Client: My target is a bacterial peptidyl-prolyl cis-trans isomerase: MKIKKGCEVTFHYELRDEKGELIDSTFGGEPVHYVHGEGELISGLEEFLEGEEPGFTARVTISPEDGYGVRTEDLVVYAEADNFDDSVELKVGEVVETEDPDGETIEFVITEIDGDKVFLDGNHPLADKTLDYKIEVLEVA

My starting design is this nanobody: QLQLVESGGGLVQAGGSMRLSCAASRNIRDYVMGWHRQAPGKQRELVAKISSKGTAYADSVKGRFTISRDNTKNTVYLQMNSLKVEDTAVYYCAASESGGENDYWGQGTQVTVSS

Modelled complex:
């Protein structure tokens, strides 16, 4: 059965950055299950899986625009340290949450603390990355 | 109708290089363009795909083959380096609208790699 919109697809992937560093892998564990054409995968990956069958293997390279996006300075901000809950440990590398004006949760990573200023980066960790997938399609239903 | 014409095939020694071209009769900007190959007695298999979103390669050719395109010339290329005897096949250019099944195929060009 060929992959089309509405198909349930089961596949393995191994994701590396353009330097070859491993980011994630499902090989050796549970594969991913998704419904094709419903936005569950990044669009660049779905495009290259369209029309393929069980047993398909490939190395797929996805541009940042069609992966996790390009970085935006709109998500690089700062806040005063006393704006944070006392239970939050303020140190570089910690993740803090807030809501955007639309009520959606946004995660920020603390990138720098300079006196009372806490610098935050809300870009996806994989923003600006070219994504290199190794994939293997197991089932299509 | 989109017409695709392959060229550049022929005989090459193992370890050698060859470049295939696929000339399209129309602008290819919005297509997923690809190369497929079929060796005698085997199923046709994907070699490489290219679109505005990225590229895909079969495991067997990654690092040796490079797909590229020139939208101003409506042409897709396949640069094949470090060729092996197992790369011997008829190579077909193909095009798909919006990621569906390949809607258009060329007639193919033979690539023969001798040891």
């Amino acid at each position: 059965m060929k992959i089309k919109k509405g198909c349930e697809v089961t596949f393995h992937y191994e994701l590396r950055d353009e330097k070859g560093e491993l980011i994630d892998s499902t090989f050796g564990g549970e594969p991913v299950h998704y419904v094709h054409g419903e936005g569950e995968l990044i669009s660049g990956l779905e495009e290259f899986l369209e029309g393929e069958e069980p047993g398909f293997t490939a190395r797929v390279t996805i541009s940042p625009e069609d992966g996790y996006g390009v970085r935006t300075e709109d998500l690089v901000v700062y806040a005063e340290a006393d704006n944070f809950d006392d239970s939050v440990e303020l140190k570089v590398g910690e993740v803090v949450e807030t809501e955007d004006p639309d009520g959606e949760t946004i995660e920020f990573v603390i990138t720098e603390i300079d006196g009372d200023k806490v610098f935050l980066d809300g870009n996806h960790p994989l923003a600006d990355k070219t994504l290199d997938y190794k994939i293997e399609v197991l089932e299509v239903a | 109708q989109l017409q695709l014409v392959e060229s550049g095939g022929g005989l090459v020694q193992a370890g050698g290089s060859m470049r295939l071209s696929c000339a399209a009769s129309r602008n290819i900007r919005d297509y997923v363009m690809g190369w497929h190959r079929q060796a005698p007695g085997k199923q046709r298999e994907l070699v490489a795909k290219i679109s505005s979103k990225g590229t895909a390669y079969a495991d067997s050719v990654k690092g040796r083959f490079t797909i590229s395109r020139d939208n101003t010339k409506n042409t897709v290329y396949l640069q094949m380096n470090s060729l092996k005897v197992e790369d011997t096949a008829v190579y077909y250019c193909a095009a798909s609208e919006s990621g569906g099944e390949n809607d258009y195929w060329g007639q193919g060009t033979q690539v023969t790699v001798s040891s």

How does it sit on the target?

Consultant: The prediction cannot place it with any confidence. All the structures and effects we discuss are computed, not measured, and real binding may differ. Residues are numbered sequentially along each chain, without an antibody numbering scheme.

Client: What does S52D do, in the binder's CDR2?

Consultant: It is predicted to strengthen binding, and this mutant becomes the working design. The nanobody now has a credible placement, with D52 near the target's E47. Two negative charges should repel, so that contact does not explain the gain.

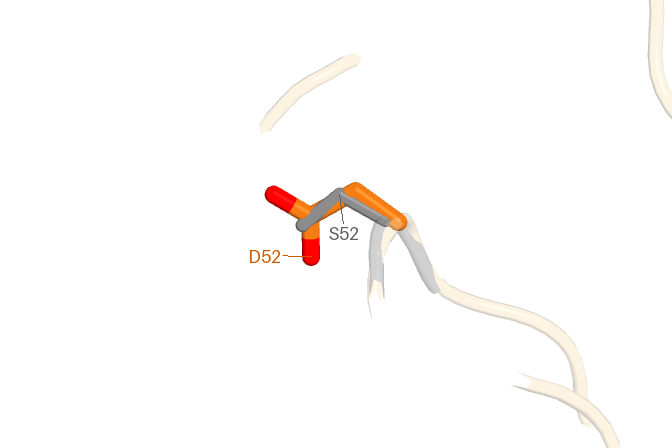
Close-up of S52D, with the old side chain gray and the new one orange; target residues, blue in other close-ups, are too distant to be drawn. Dashes in these pictures mark polar contacts in a single prediction; the discussion ignores those that don't recur across predictions.

Client: And S51H/K53L, on either side of it?

Consultant: Predicted binding weakens sharply, so the pair is dropped. In the working design, S51 hydrogen-bonds to target E47. Binder K53 lies against the target's G44, E47 and D66, forms a salt bridge with E47 and shares a backbone hydrogen bond with S63. The mutant cannot be placed reliably. Replacing both partners of E47 may be the cause, but neither substitution can be blamed alone.

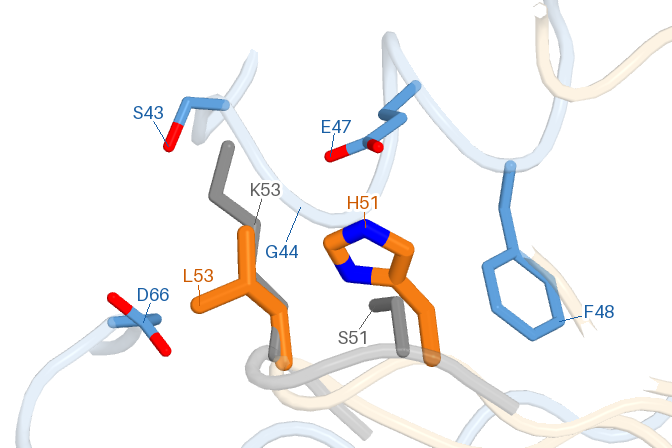
Close-up of S51H/K53L with target residues S43, G44, E47, F48 and D66.

Client: What about G100R in CDR3?

Consultant: Binding is predicted to stay about the same, and G100 is kept. The glycine only grazes the target's E50 and G51, and arginine merely brushes E50. A positive charge near a glutamate apparently adds little when the two hardly meet.

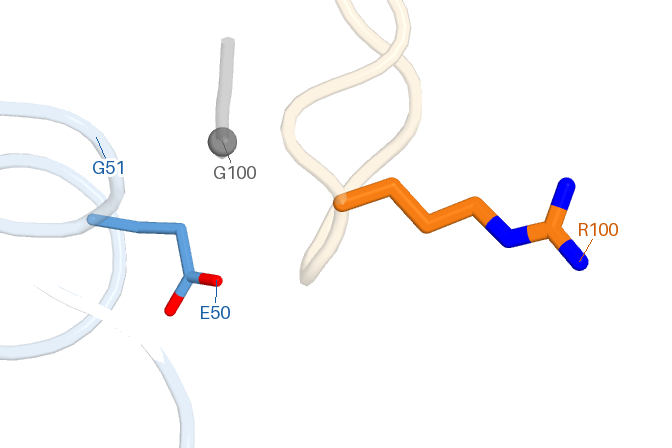
Close-up of G100R with target residues E50 and G51.

Client: Back in CDR2, how does G54F fare?

Consultant: It is predicted to strengthen binding greatly, and joins S52D in the working design. Glycine scarcely reaches the target's F48 and T61, whereas phenylalanine rests against E47 and F48 on a target helix and V60 on a strand. Binder K53 loses its salt bridge to E47 and its backbone bond to S63, but covering that largely hydrophobic patch seems to outweigh both losses.

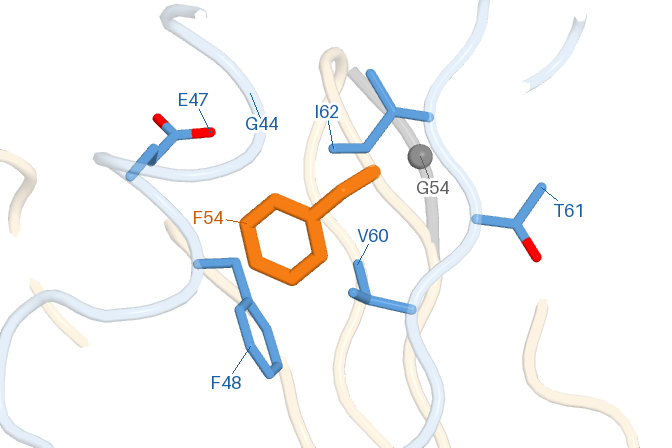
Close-up of G54F with target residues G44, E47, F48, V60, T61 and I62.

Client: With that in place, what does K53I do?

Consultant: A large weakening of binding is predicted, so K53 stays. Lysine still lies along the target's G44, E47 and D66, while the isoleucine mutant has no dependable placement. A branched, nonpolar side chain probably suits this acidic surface less than a flexible, positive one.

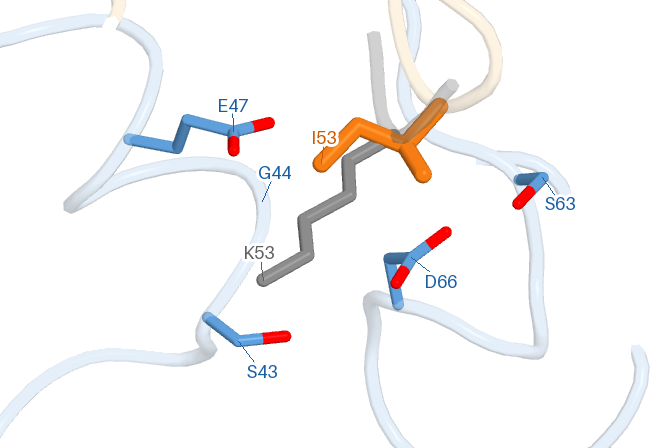
Close-up of K53I with target residues S43, G44, E47, S63 and D66.

Client: And K53Y/F54G together?

Consultant: They are predicted to weaken binding severely, and neither is kept. The mutant gives up both the lysine beside target E47 and D66 and the ring against target F48 and V60, and its position becomes uncertain. Undoing G54F is presumably costly, though the tyrosine's share cannot be separated out.

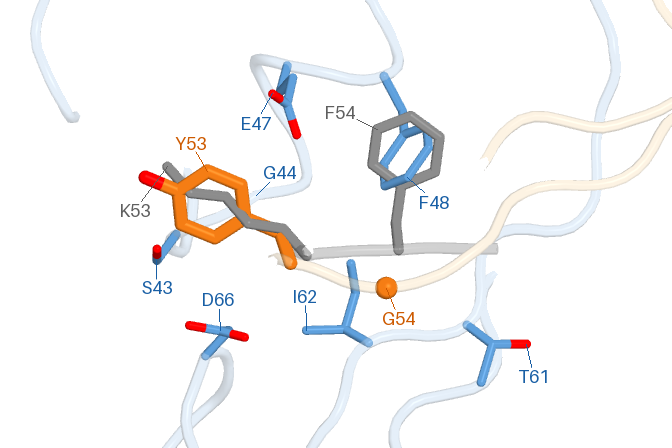
Close-up of K53Y/F54G with target residues including G44, E47, F48 and D66.

Client: What happens with K53A?

Consultant: It is predicted to weaken binding, though less drastically, and is set aside. Alanine still touches target D66 and regains the backbone bond to S63, but lacks lysine's contacts with G44 and E47. Binder V32 also loses touch with E47. The methyl group seems to fit while covering too little of the helix.

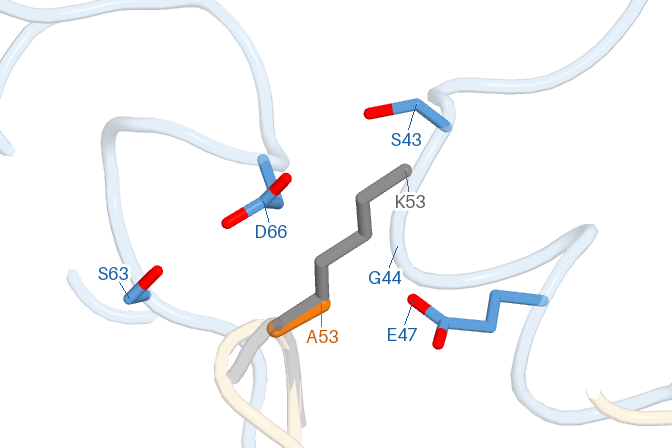
Close-up of K53A with target residues S43, G44, E47, S63 and D66.

Client: How about S51R?

Consultant: Predicted binding is far weaker, so S51 remains. Serine's hydrogen bond to target E47 gives way to simple packing, with no salt bridge. The binder's K53 and K62 pick up contacts, but its V32 leaves E47 and its K49 loses a hydrogen bond to the backbone of target F48. Arginine's bulk may shift the interface despite its complementary charge.

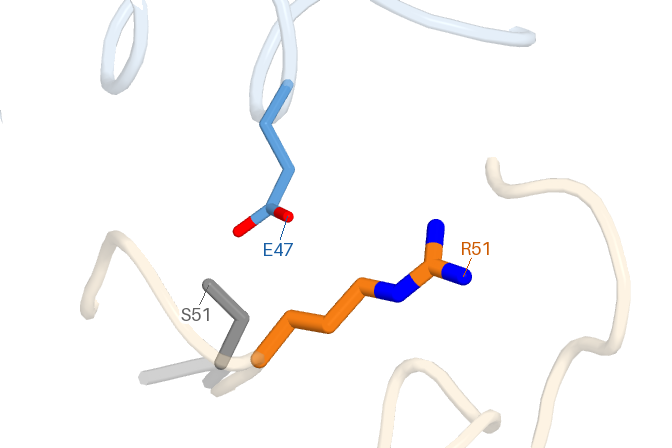
Close-up of S51R with target residue E47.

Client: What of K49Y/A56W, also in CDR2?

Consultant: This pair is predicted to weaken binding greatly and is not carried forward. Binder K49 normally leans on target F48, bonds to its backbone and forms a salt bridge with target E52, while binder A56 nestles against F48 and V60. No trustworthy arrangement emerges for the mutant. Tyrosine cannot supply the charge and tryptophan may be too large; either could be responsible.

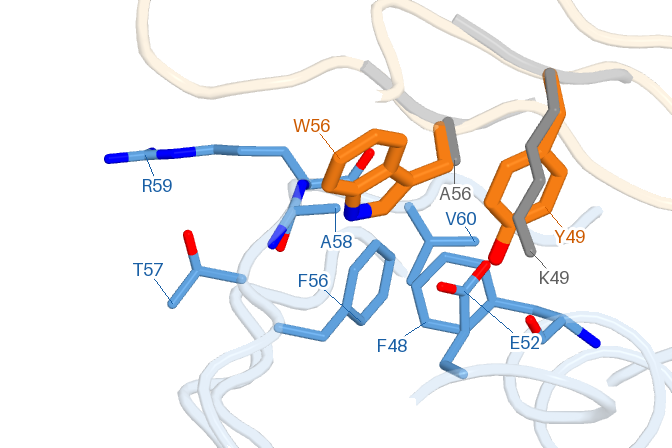
Close-up of K49Y/A56W laid onto the working design's pose, with target residues including F48, E52, F56 and V60.

Client: And K53S/Y57E?

Consultant: Binding is expected to be much weaker, so the working design stands. Serine hydrogen-bonds to target E47 and touches D66, but lysine's contact with G44 goes, as does binder V32's with E47. Position 57 keeps its backbone bond to target R59, while binder K62 now sits near that arginine's like charge. The cost cannot be assigned to one substitution.

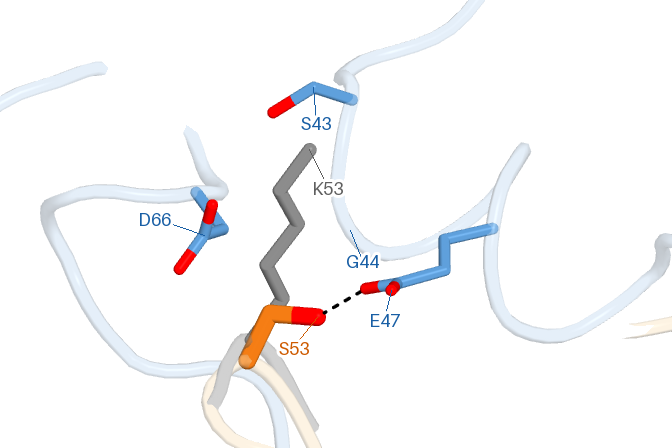
Close-up of K53S with target residues S43, G44, E47 and D66.

Client: What does A56L do by itself?

Consultant: It is predicted to weaken binding sharply, and A56 is retained. Alanine sits against the target's F48 and V60, but with leucine the nanobody finds no convincing position. The patch is hydrophobic, so the likely problem is lack of room.

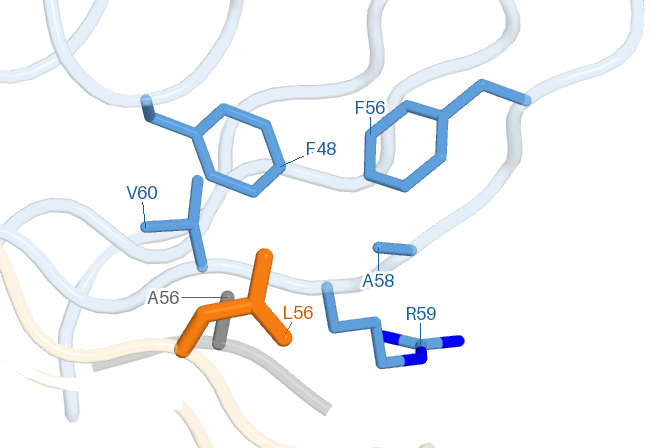
Close-up of A56L with target residues F48, F56, A58, R59 and V60.

Client: How does K53Q compare?

Consultant: The prediction is for far weaker binding, so lysine is kept. Its contacts with target G44, E47 and D66 give way to an uncertain placement. Glutamine is fairly long and polar but neutral, which suggests that charge matters here even without a direct salt bridge.

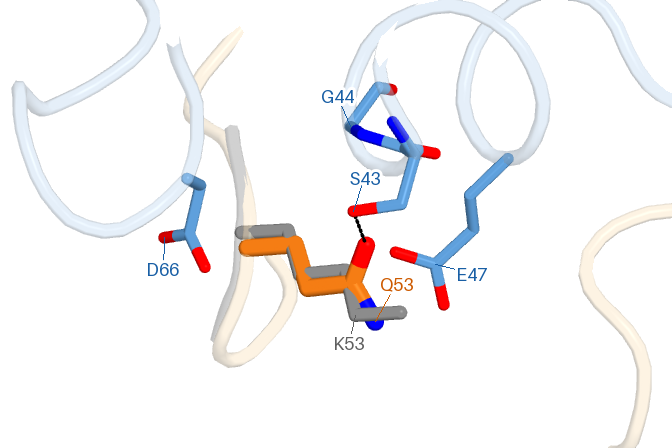
Close-up of K53Q with target residues S43, G44, E47 and D66.

Client: And S51N?

Consultant: That is predicted to weaken binding greatly, and is discarded. Asparagine hydrogen-bonds to target E47 just as serine does, yet binder V32 loses E47 and binder K53 loses G44. As with arginine, a larger side chain may nudge its neighbours off the target helix.

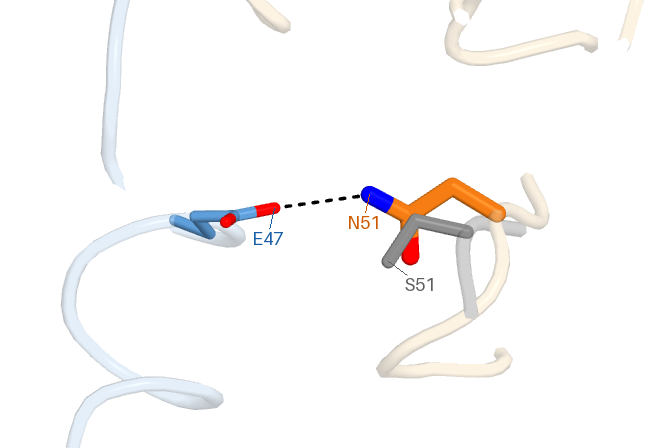
Close-up of S51N with target residue E47.

Client: What about K53F?

Consultant: Modelled binding weakens steeply, leaving the working design unchanged. Without lysine against target G44, E47 and D66, the nanobody again cannot be positioned reliably. The ring that suits position 54 would face a more acidic surface here, probably a poor match.

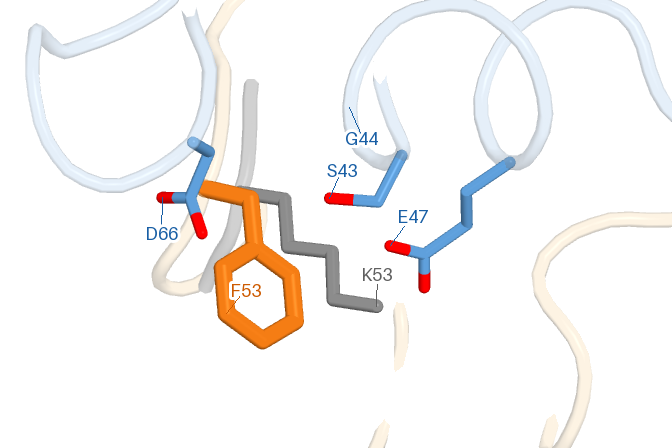
Close-up of K53F with target residues S43, G44, E47 and D66.

Client: And D52E/S98K, spanning CDR2 and CDR3?

Consultant: Together they are predicted to strengthen binding, and both enter the working design. Binder D52 sits near the like charge of target E47, whereas its glutamate replacement only skims D66. Binder S98 hardly reaches E47, but K98 lies against it and forms a salt bridge. The binder's E101 and D103 also gain salt bridges to target K4 and K2 respectively, although V32 loses its contact with E47. Better charge matching is a plausible reason, with neither substitution isolated.

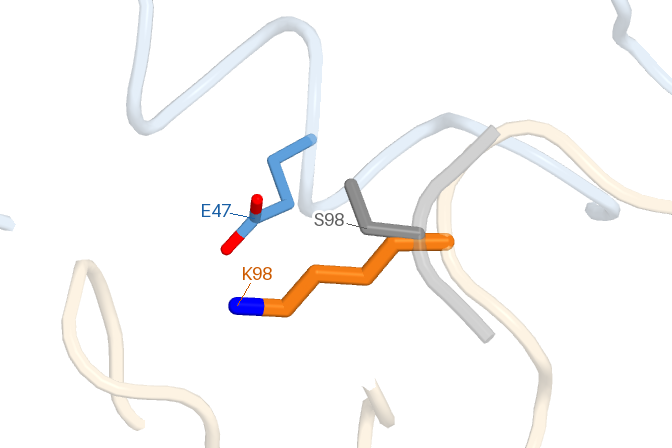
Close-up of S98K with target residue E47.

Client: Which design comes out best overall?

Consultant: The one carrying S52E/G54F/S98K relative to the start: QLQLVESGGGLVQAGGSMRLSCAASRNIRDYVMGWHRQAPGKQRELVAKISEKFTAYADSVKGRFTISRDNTKNTVYLQMNSLKVEDTAVYYCAASEKGGENDYWGQGTQVTVSS

It is predicted to bind far more strongly than the starting design, with moderate confidence in the interface.

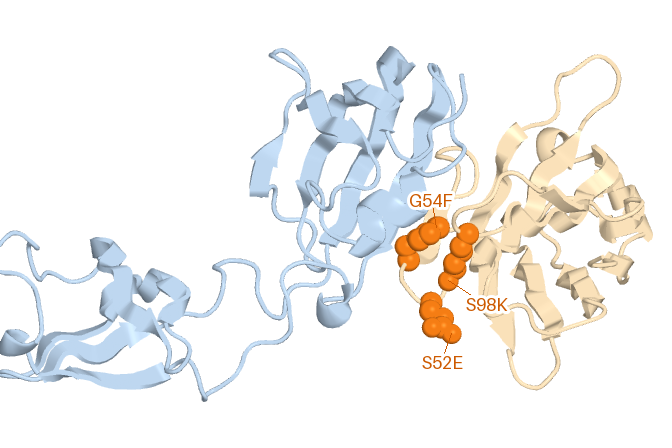
The whole final complex, with the target pale blue, the binder pale orange and the side chains of S52E/G54F/S98K as orange spheres.

Client: So what does this target want from a binder?

Consultant: The predictions favor an interface built on CDR2. Its T55 and Y57 pair backbone to backbone with the target strand at T61 and R59. The target's F48 and V60 are best covered by an aromatic ring at binder position 54 and a small alanine at 56. Around target E47, the favored set is a small hydrogen-bonding serine at 51, lysine at 53, and lysine at 98 together with glutamate at 52.

Salt bridges surround this core, joining binder K49, D59, E101 and D103 to target E52, R59, K4 and K2 respectively, while framework L46 rests on target F56. The predictions argue against enlarging binder positions 51 or 56, stripping the ring from 54, or trading lysine 53 for a neutral side chain.